Side-chain swaps in a nanobody against a bacterial response regulator

The target is a bacterial response regulator with CheY-like receiver, AAA-type ATPase and DNA-binding domains, of which this sequence may be just one part: MTNDGESSSRIKLLLVDDEEAYVRILAKRLTRRNFEVTTAFSGVAGIQAARKEDFDVAVLDLKMEDVDGIEVLKVFKRMAPDMEVIMLTGHGSEQAAREGIQFGAFDYLTKPCELEDLIMKINEASGKHRQSSE

The starting binder is a nanobody, numbered sequentially along its chain: QVQLVETGGGLVQAGGSLRLSCAASGNIDSIDVMGWFRQAPGKQRELVAAIFSIGIALYADSVKGRFTISRDNTKGSVYLQMNSLKPEDTAVYYCAAIEEDSPTLTFGYWGRGTQVTVSS

Co-folded model of the target and the binder:
Amino acid sequence: MTNDGESSSRIKLLLVDDEEAYVRILAKRLTRRNFEVTTAFSGVAGIQAARKEDFDVAVLDLKMEDVDGIEVLKVFKRMAPDMEVIMLTGHGSEQAAREGIQFGAFDYLTKPCELEDLIMKINEASGKHRQSSE
Amino acid sequence: QVQLVETGGGLVQAGGSLRLSCAASGNIDSIDVMGWFRQAPGKQRELVAAIFSIGIALYADSVKGRFTISRDNTKGSVYLQMNSLKPEDTAVYYCAAIEEDSPTLTFGYWGRGTQVTVSS
């Protein structure tokens, strides 16, 4: 898959979650795993970030204070249909996650999740995204 | 810089309607997102609705189906049509904006606010 090699092999991630401490820790861990990570701490900020640059995968928390994560997902799929979205859900949000799959999300994971499980999902989603864009 | 001025607040009975307006002045071509926040006494300020320059709108769950945000890019204005008002909607409403090139992706411009009071 490498053209020049490393520049096209780094997966560009958008993390959207209003729990700033969690997101900062997760972003650091993913950056150490060679992902290019952009963080947004609200639904509005997430959409603004996705308007300004292209991402391979967004990791989207469904339970945010400003707006419903399902509404953010719908906007992402409308404005950036090739960007794959992995949803993060808390306990009691599994029905919303199933609805998100119907609206075009790639998959979901229940918080708390293992980093390796999230990385596996990101890699799977990124494979689908890059095949569609190529 | 951008300056924001809200109008249209007031007293209304439950079930009634109000329309808020916000006029932006200054470098309005640089504004990507405009929105409305509200703050009731003793409560945290919360997003009510936001609208992007391309017309995408987002709403807080508590107002979905009752409030409509709209935008006139030519005038640099944003509006909030508030229908089926409830006493719980009583708050100071603030217009806010994010510039296209904001490095923080946060609302950096704020109006002074306009009071909305919904009586039972």

All structures and binding effects here are predictions from computer-built interfaces, not measurements.

What does p.Glu99Ser + p.Glu100Tyr do to the starting design? These CDR3 glutamates make backbone hydrogen bonds to the target's Gln48 and Lys52, respectively.

Result: The calculation favors the variant, and it becomes the baseline. Ser99 only brushes target Gln48, and Tyr100 grazes target Arg51 and Lys52. Both hydrogen bonds are gone, so the contacts do not explain the gain.

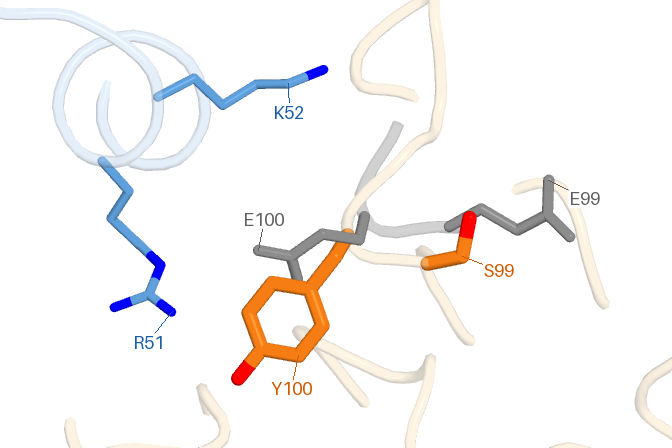
Swaps p.Glu99Ser + p.Glu100Tyr near target Arg51 and Lys52, with old side chains gray, new ones orange and target residues blue. Here and below, any dashes link polar atoms that lie close in one sampled model; a bond that most other predictions lack is treated as absent in the text.

How does p.Ile56Val + p.Tyr100Val fare? Ile56 in CDR2 rests against target Val75, while Tyr100 lightly touches target Arg51 and Lys52.

Result: The modelled interaction gets much weaker, and no reliable binding arrangement emerges. Both side chains shrink, which may leave hydrophobic surface uncovered, but either swap could be responsible.

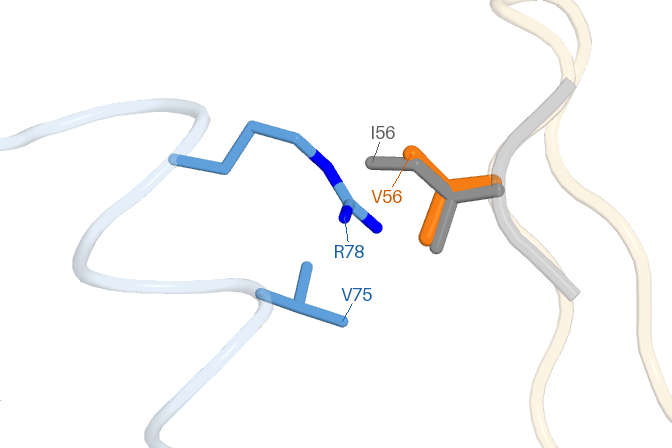
Swap p.Ile56Val beside target Val75 and Arg78.

What follows from p.Asp32Leu + p.Tyr59Asn? Asp32 in CDR1 forms a salt bridge with target Arg51, and Tyr59 in CDR2 skims target Val67.

Result: The pair is strongly disfavored by the calculation, which cannot place the binder with confidence. Leucine has no charge to offer arginine, so losing the salt bridge is a plausible cause, though the Tyr59 swap may contribute.

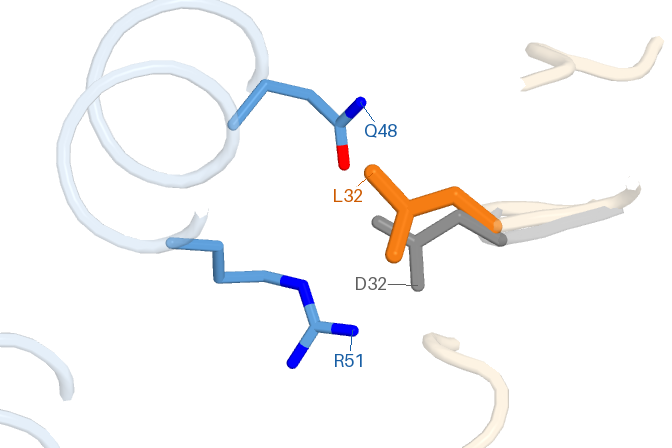
Swap p.Asp32Leu, overlaid on the baseline's pose, with target Gln48 and Arg51.

What about p.Phe52Thr + p.Ser53Ala in CDR2? The binder's Phe52 lies against target Ile47, Gln48 and Arg51, and Ser53 just reaches that arginine.

Result: This variant is far less likely to bind, by the model, and its position is uncertain. Threonine probably cannot cover the surface that the phenyl ring spans, and alanine also removes a hydroxyl near the arginine.

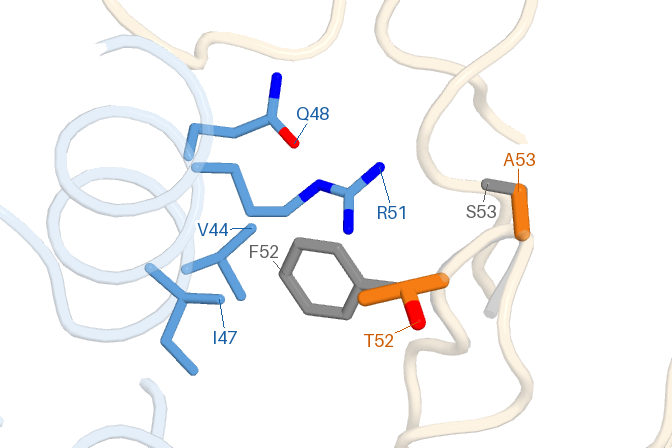
Swaps p.Phe52Thr + p.Ser53Ala, overlaid on the baseline's pose, with target Val44, Ile47, Gln48 and Arg51.

How does the complex respond to p.Ser53Asn + p.Leu58Ile? Ser53 grazes target Arg51, while Leu58, also in CDR2, nestles among target Val44, Ile47 and Val67.

Result: The swaps are predicted to destabilize the complex severely, leaving no dependable pose. Isoleucine is as hydrophobic as leucine, so its shape, or asparagine's extra bulk at 53, may be the difficulty.

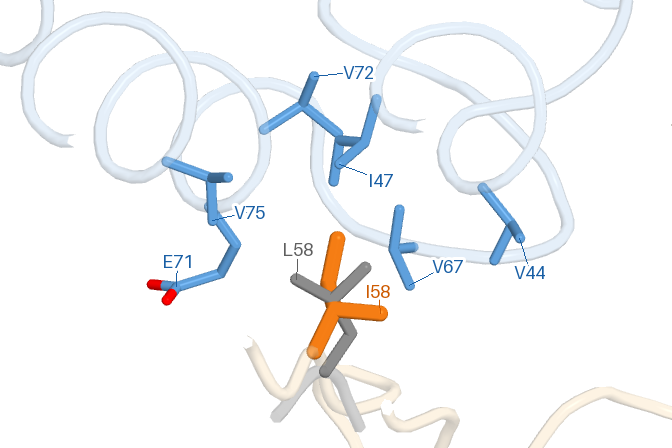
Swap p.Leu58Ile among target residues including Val44, Ile47 and Val67.

What is the effect of p.Val33Lys + p.Leu105Thr? Val33 in CDR1 contacts target Gln48, and Leu105 in CDR3 lies across target Ala45, Gln48, Ala49 and Lys52.

Result: The modelled interaction weakens sharply, with no convincing fit. Lysine brings positive charge toward a helix already carrying Arg51 and Lys52, and threonine may be too short to span that helix's alanines.

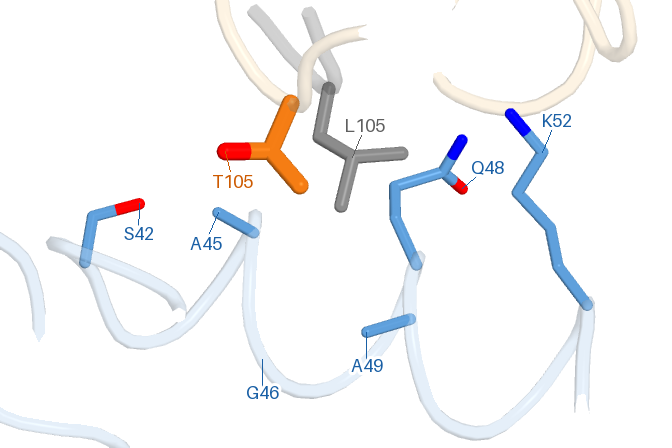
Swap p.Leu105Thr, overlaid on the baseline's pose, near target Ala45, Gln48, Ala49 and Lys52.

Where does p.Ala50Leu + p.Phe52Leu lead? In CDR2, Ala50 has a glancing contact with target Val44, and Phe52 presses on target Ile47, Gln48 and Arg51.

Result: The calculation heavily disfavors the variant and settles on no clear pose. Leucine might crowd position 50, while at 52 it lacks the ring's broad, flat face.

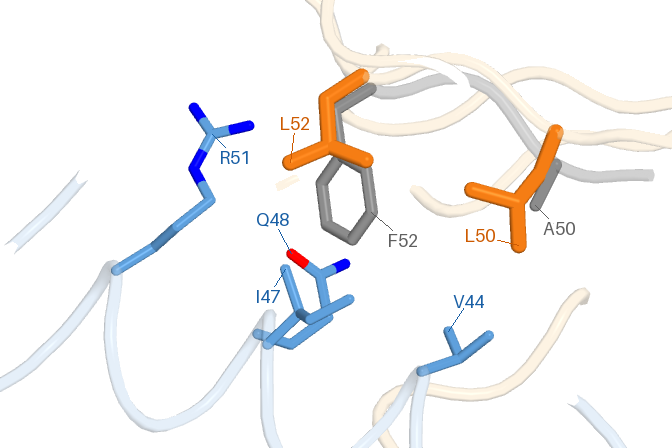
Swaps p.Ala50Leu + p.Phe52Leu with target Val44, Ile47, Gln48 and Arg51.

How does p.Ile98Arg + p.Phe107Gln compare with the baseline? These CDR3 residues sit against target Gln48 and Val44, respectively.

Result: Binding becomes far less likely, by the model, and the docking is unresolved. Two hydrophobic side chains turn polar, which probably suits the nonpolar surface around target Val44 poorly.

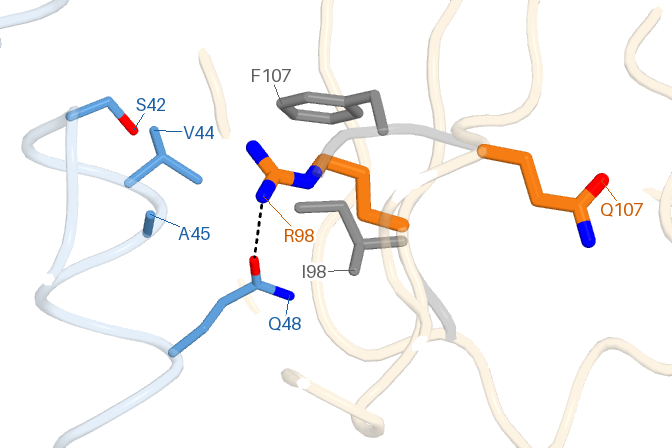
Swaps p.Ile98Arg + p.Phe107Gln near target Val44, Ala45 and Gln48.

What happens with p.Asp32Glu + p.Ile56Trp? Asp32 pairs with target Arg51, and Ile56 leans on target Val75.

Result: A large destabilization is predicted, without a trustworthy structure. Glutamate keeps the charge but reaches farther, and tryptophan is much bulkier than isoleucine, so either could spoil a close fit.

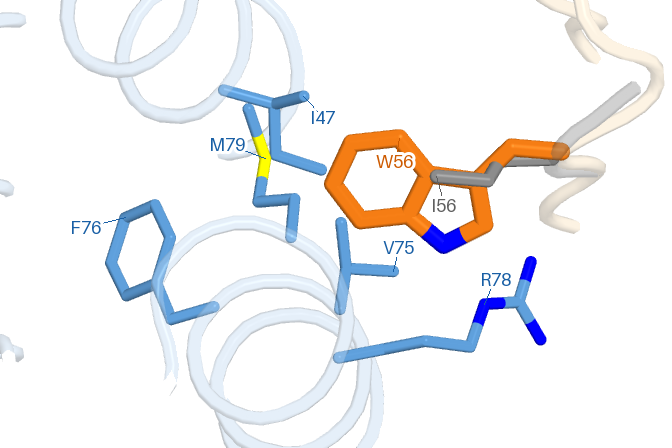
Swap p.Ile56Trp, overlaid on the baseline's pose, near target Val75, Arg78 and Met79.

What does the model make of p.Phe52Leu + p.Phe107Tyr? The binder's Phe52 covers target Ile47, Gln48 and Arg51, and Phe107 meets target Val44.

Result: The modelled interaction is much weaker, and the binder finds no well-defined position. Leucine at 52 again accompanies a large loss, which casts suspicion on it, although tyrosine's added hydroxyl could also matter.

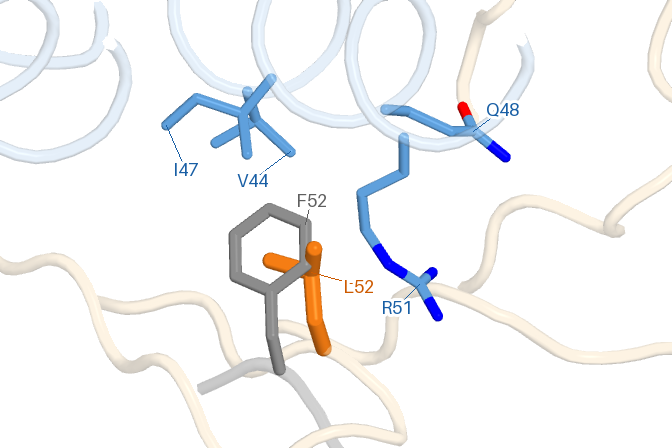
Swap p.Phe52Leu facing target Val44, Ile47, Gln48 and Arg51.

How does p.Asp32Trp + p.Ser99Asp turn out? Asp32 holds the salt bridge to target Arg51, while Ser99 makes only faint contact with target Gln48.

Result: The variant is strongly disfavored by the calculation, and its placement is unreliable. A large neutral ring replaces the arginine's partner, and the new acid at 99 apparently does not compensate.

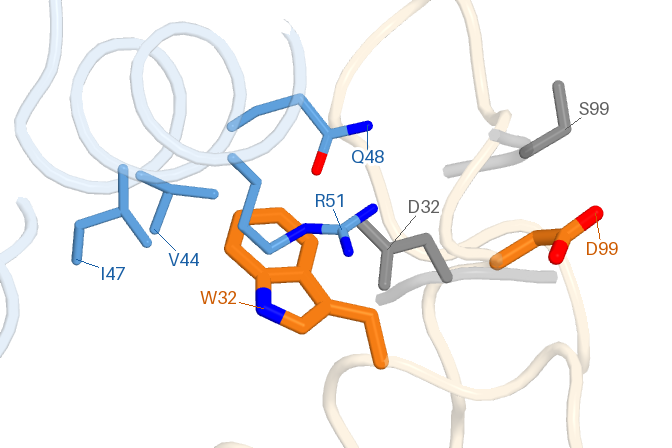
Swaps p.Asp32Trp + p.Ser99Asp with target Val44, Ile47, Gln48 and Arg51.

What comes of p.Leu58Val + p.Ser99Glu? Leu58 touches target Val44, Ile47 and Val67, and Ser99 brushes target Gln48.

Result: The pair is predicted to stabilize the complex, and both swaps enter the baseline. Glu99, the starting residue, regains its backbone hydrogen bond to target Gln48. Val58 keeps only the contact with target Val67, and binder Val33 loses its hold on target Gln48. The restored bond may outweigh the lost packing, but neither swap is tested alone.

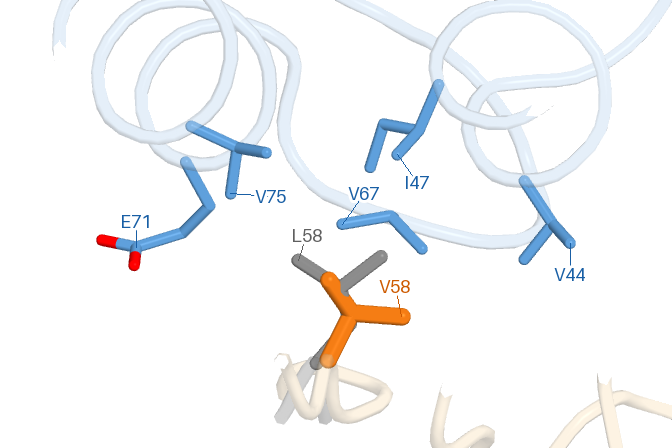
Swap p.Leu58Val near target Val44, Ile47 and Val67.

What changes with p.Val58Tyr + p.Asp101Gln? Val58 rests on target Val67, and Asp101 in CDR3 is at the edge of contact with target Lys52.

Result: By the model, the variant is much less likely to bind, and no pose is convincing. Tyrosine may be too large for a spot that accommodates leucine or valine, and glutamine removes a negative charge near the lysine.

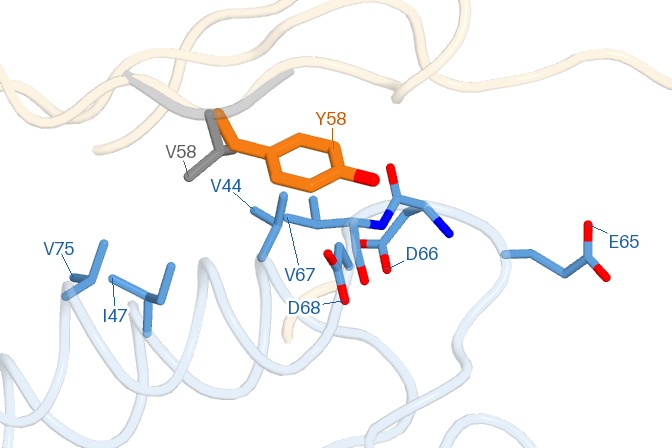
Swap p.Val58Tyr, overlaid on the baseline's pose, near target Val44, Ile47, Asp66 and Val67.

How does p.Tyr100Trp + p.Leu105His affect the interface? In this baseline, Tyr100 makes a backbone hydrogen bond to target Lys52, and Leu105 covers target Ala45, Gln48 and Ala49.

Result: The modelled interaction gets stronger, and this becomes the new baseline. Trp100 keeps the backbone bond and lies against target Arg51 and Lys52. His105 contacts target Ala45, Ala49 and Lys52 and hydrogen-bonds to Gln48. Tryptophan's broad ring suits long basic side chains, and histidine combines a flat surface with polar nitrogens, so both may contribute.

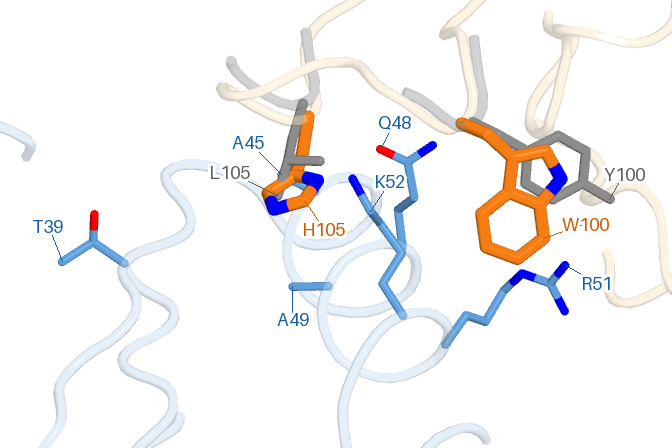
Swaps p.Tyr100Trp + p.Leu105His along target Ala45, Gln48, Ala49, Arg51 and Lys52.

What does p.Ile98Gln + p.Asp101Trp bring? Ile98 now only skims target Val44 and Gln48, and Asp101 grazes target Lys52.

Result: The calculation disfavors it by a wide margin. Gln98 lies against target Gln48 and hydrogen-bonds to it, but binder Asp32 loses its own bond to that residue, and Trp101 hardly reaches target Lys52. The new bond may simply displace an existing one, though that does not clearly explain so large a loss.

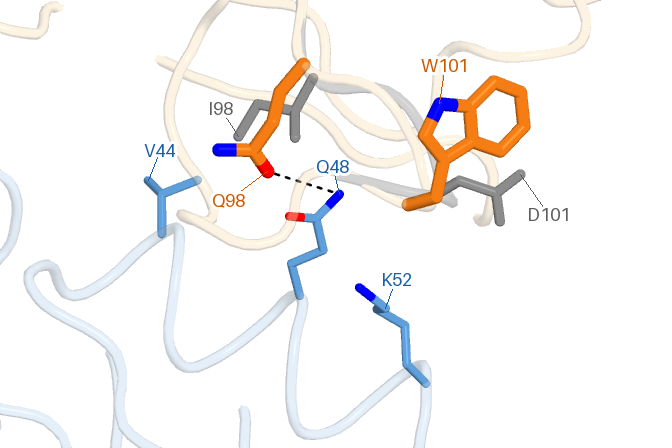
Swaps p.Ile98Gln + p.Asp101Trp near target Val44, Gln48 and Lys52.

How does the baseline take p.Asp32Leu + p.Phe52Trp? Asp32 bonds to target Gln48 and Arg51, and Phe52 spans target Val44, Ile47, Gln48 and Arg51.

Result: The swaps are predicted to destabilize the complex greatly, and the binding geometry is uncertain. Leucine can make neither of aspartate's polar interactions, and tryptophan may overfill the phenylalanine's space.

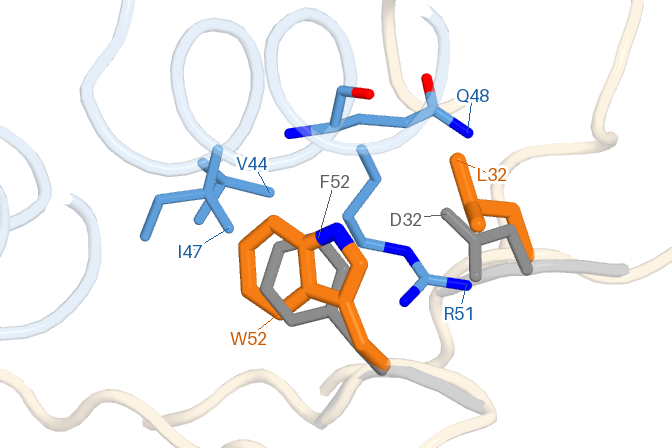
Swaps p.Asp32Leu + p.Phe52Trp, overlaid on the baseline's pose, with target Val44, Ile47, Gln48 and Arg51.

What is the outcome of p.Trp100Glu + p.Asp101Tyr? Trp100 lies on target Arg51 and Lys52, with a backbone bond to the lysine, which Asp101 touches lightly.

Result: The modelled interaction is essentially unchanged, and the baseline stays. Glu100 rests against target Lys52 and forms a salt bridge with it, while Tyr101 has no stable contact. Binder Lys64 loses its packing with target Glu71, as does binder His105 with target Lys52. The salt bridge may roughly offset these losses and that of the ring.

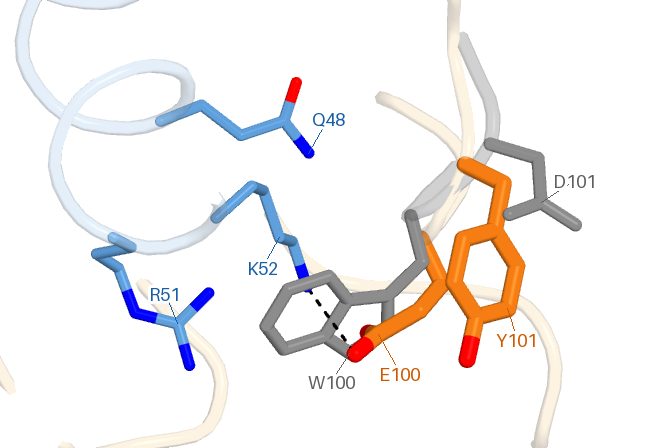
Swaps p.Trp100Glu + p.Asp101Tyr beside target Gln48, Arg51 and Lys52.

What happens under p.Phe52Leu + p.Ser102Pro? The binder's Phe52 contacts target Val44, Ile47, Gln48 and Arg51, and Ser102 in CDR3 brushes target Gln48 and Lys52.

Result: The variant is far less likely to bind, by the model. Leu52 keeps target Ile47 and Arg51 but loses Val44 and Gln48, and Pro102 makes no lasting contact. Binder Asp32 and Ile56 gain packing with target Arg51 and Arg78, respectively, while binder Lys64 and His105 lose theirs with target Glu71 and Lys52. Leucine's reduced coverage is a likely cause, though proline could also distort the loop.

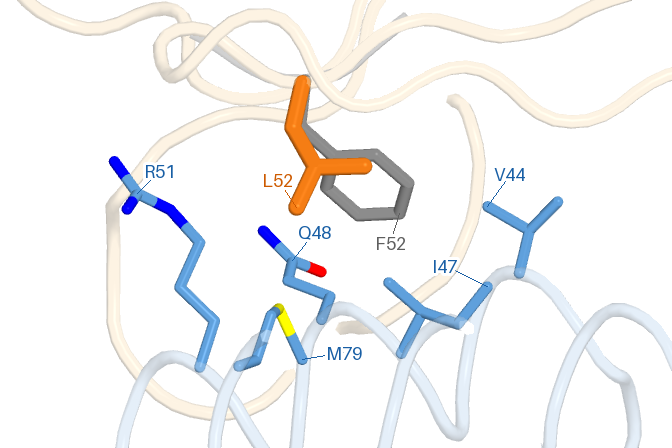
Swap p.Phe52Leu with target Val44, Ile47, Gln48, Arg51 and Met79.

The best design overall carries p.Leu58Val + p.Glu100Trp + p.Leu105His relative to the start. The calculation favors it strongly over that design and models its interface with confidence. Its sequence is: QVQLVETGGGLVQAGGSLRLSCAASGNIDSIDVMGWFRQAPGKQRELVAAIFSIGIAVYADSVKGRFTISRDNTKGSVYLQMNSLKPEDTAVYYCAAIEWDSPTHTFGYWGRGTQVTVSS

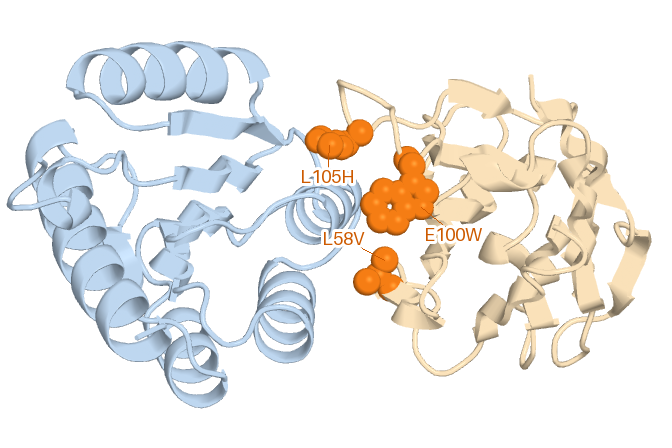
The whole final complex, with the target pale blue, the binder pale orange and side chains that differ from the start as orange spheres.

The predictions favor a binder that covers the target helix from Val44 to Lys52, although paired swaps leave each position's share uncertain. At the center, they favor binder Phe52 across target Val44, Ile47, Gln48 and Arg51, and binder Asp32 bonded to Gln48 and Arg51. Every variant replacing either is strongly disfavored. Binder Ser53 adds a hydrogen bond to that arginine, and binder Ile54 rests against it.

In CDR3, the favored arrangement has Glu99 making a backbone bond to target Gln48, and His105 covering the target's alanines while also bonding to Gln48. Position 100 appears to suit either tryptophan against target Arg51 and Lys52 or glutamate paired with the lysine.

Around this core, the predictions favor hydrophobic side chains of fitting size: binder Ile56 on target Val75 and Met79, Val58 on target Val67, and Phe107 on target Val44. Framework Lys64 supplies a salt bridge to target Glu71. They argue against bulky rings at binder positions 56 and 58, positive charges at 33 and 98, and giving up established contacts merely to add a hydrogen bond.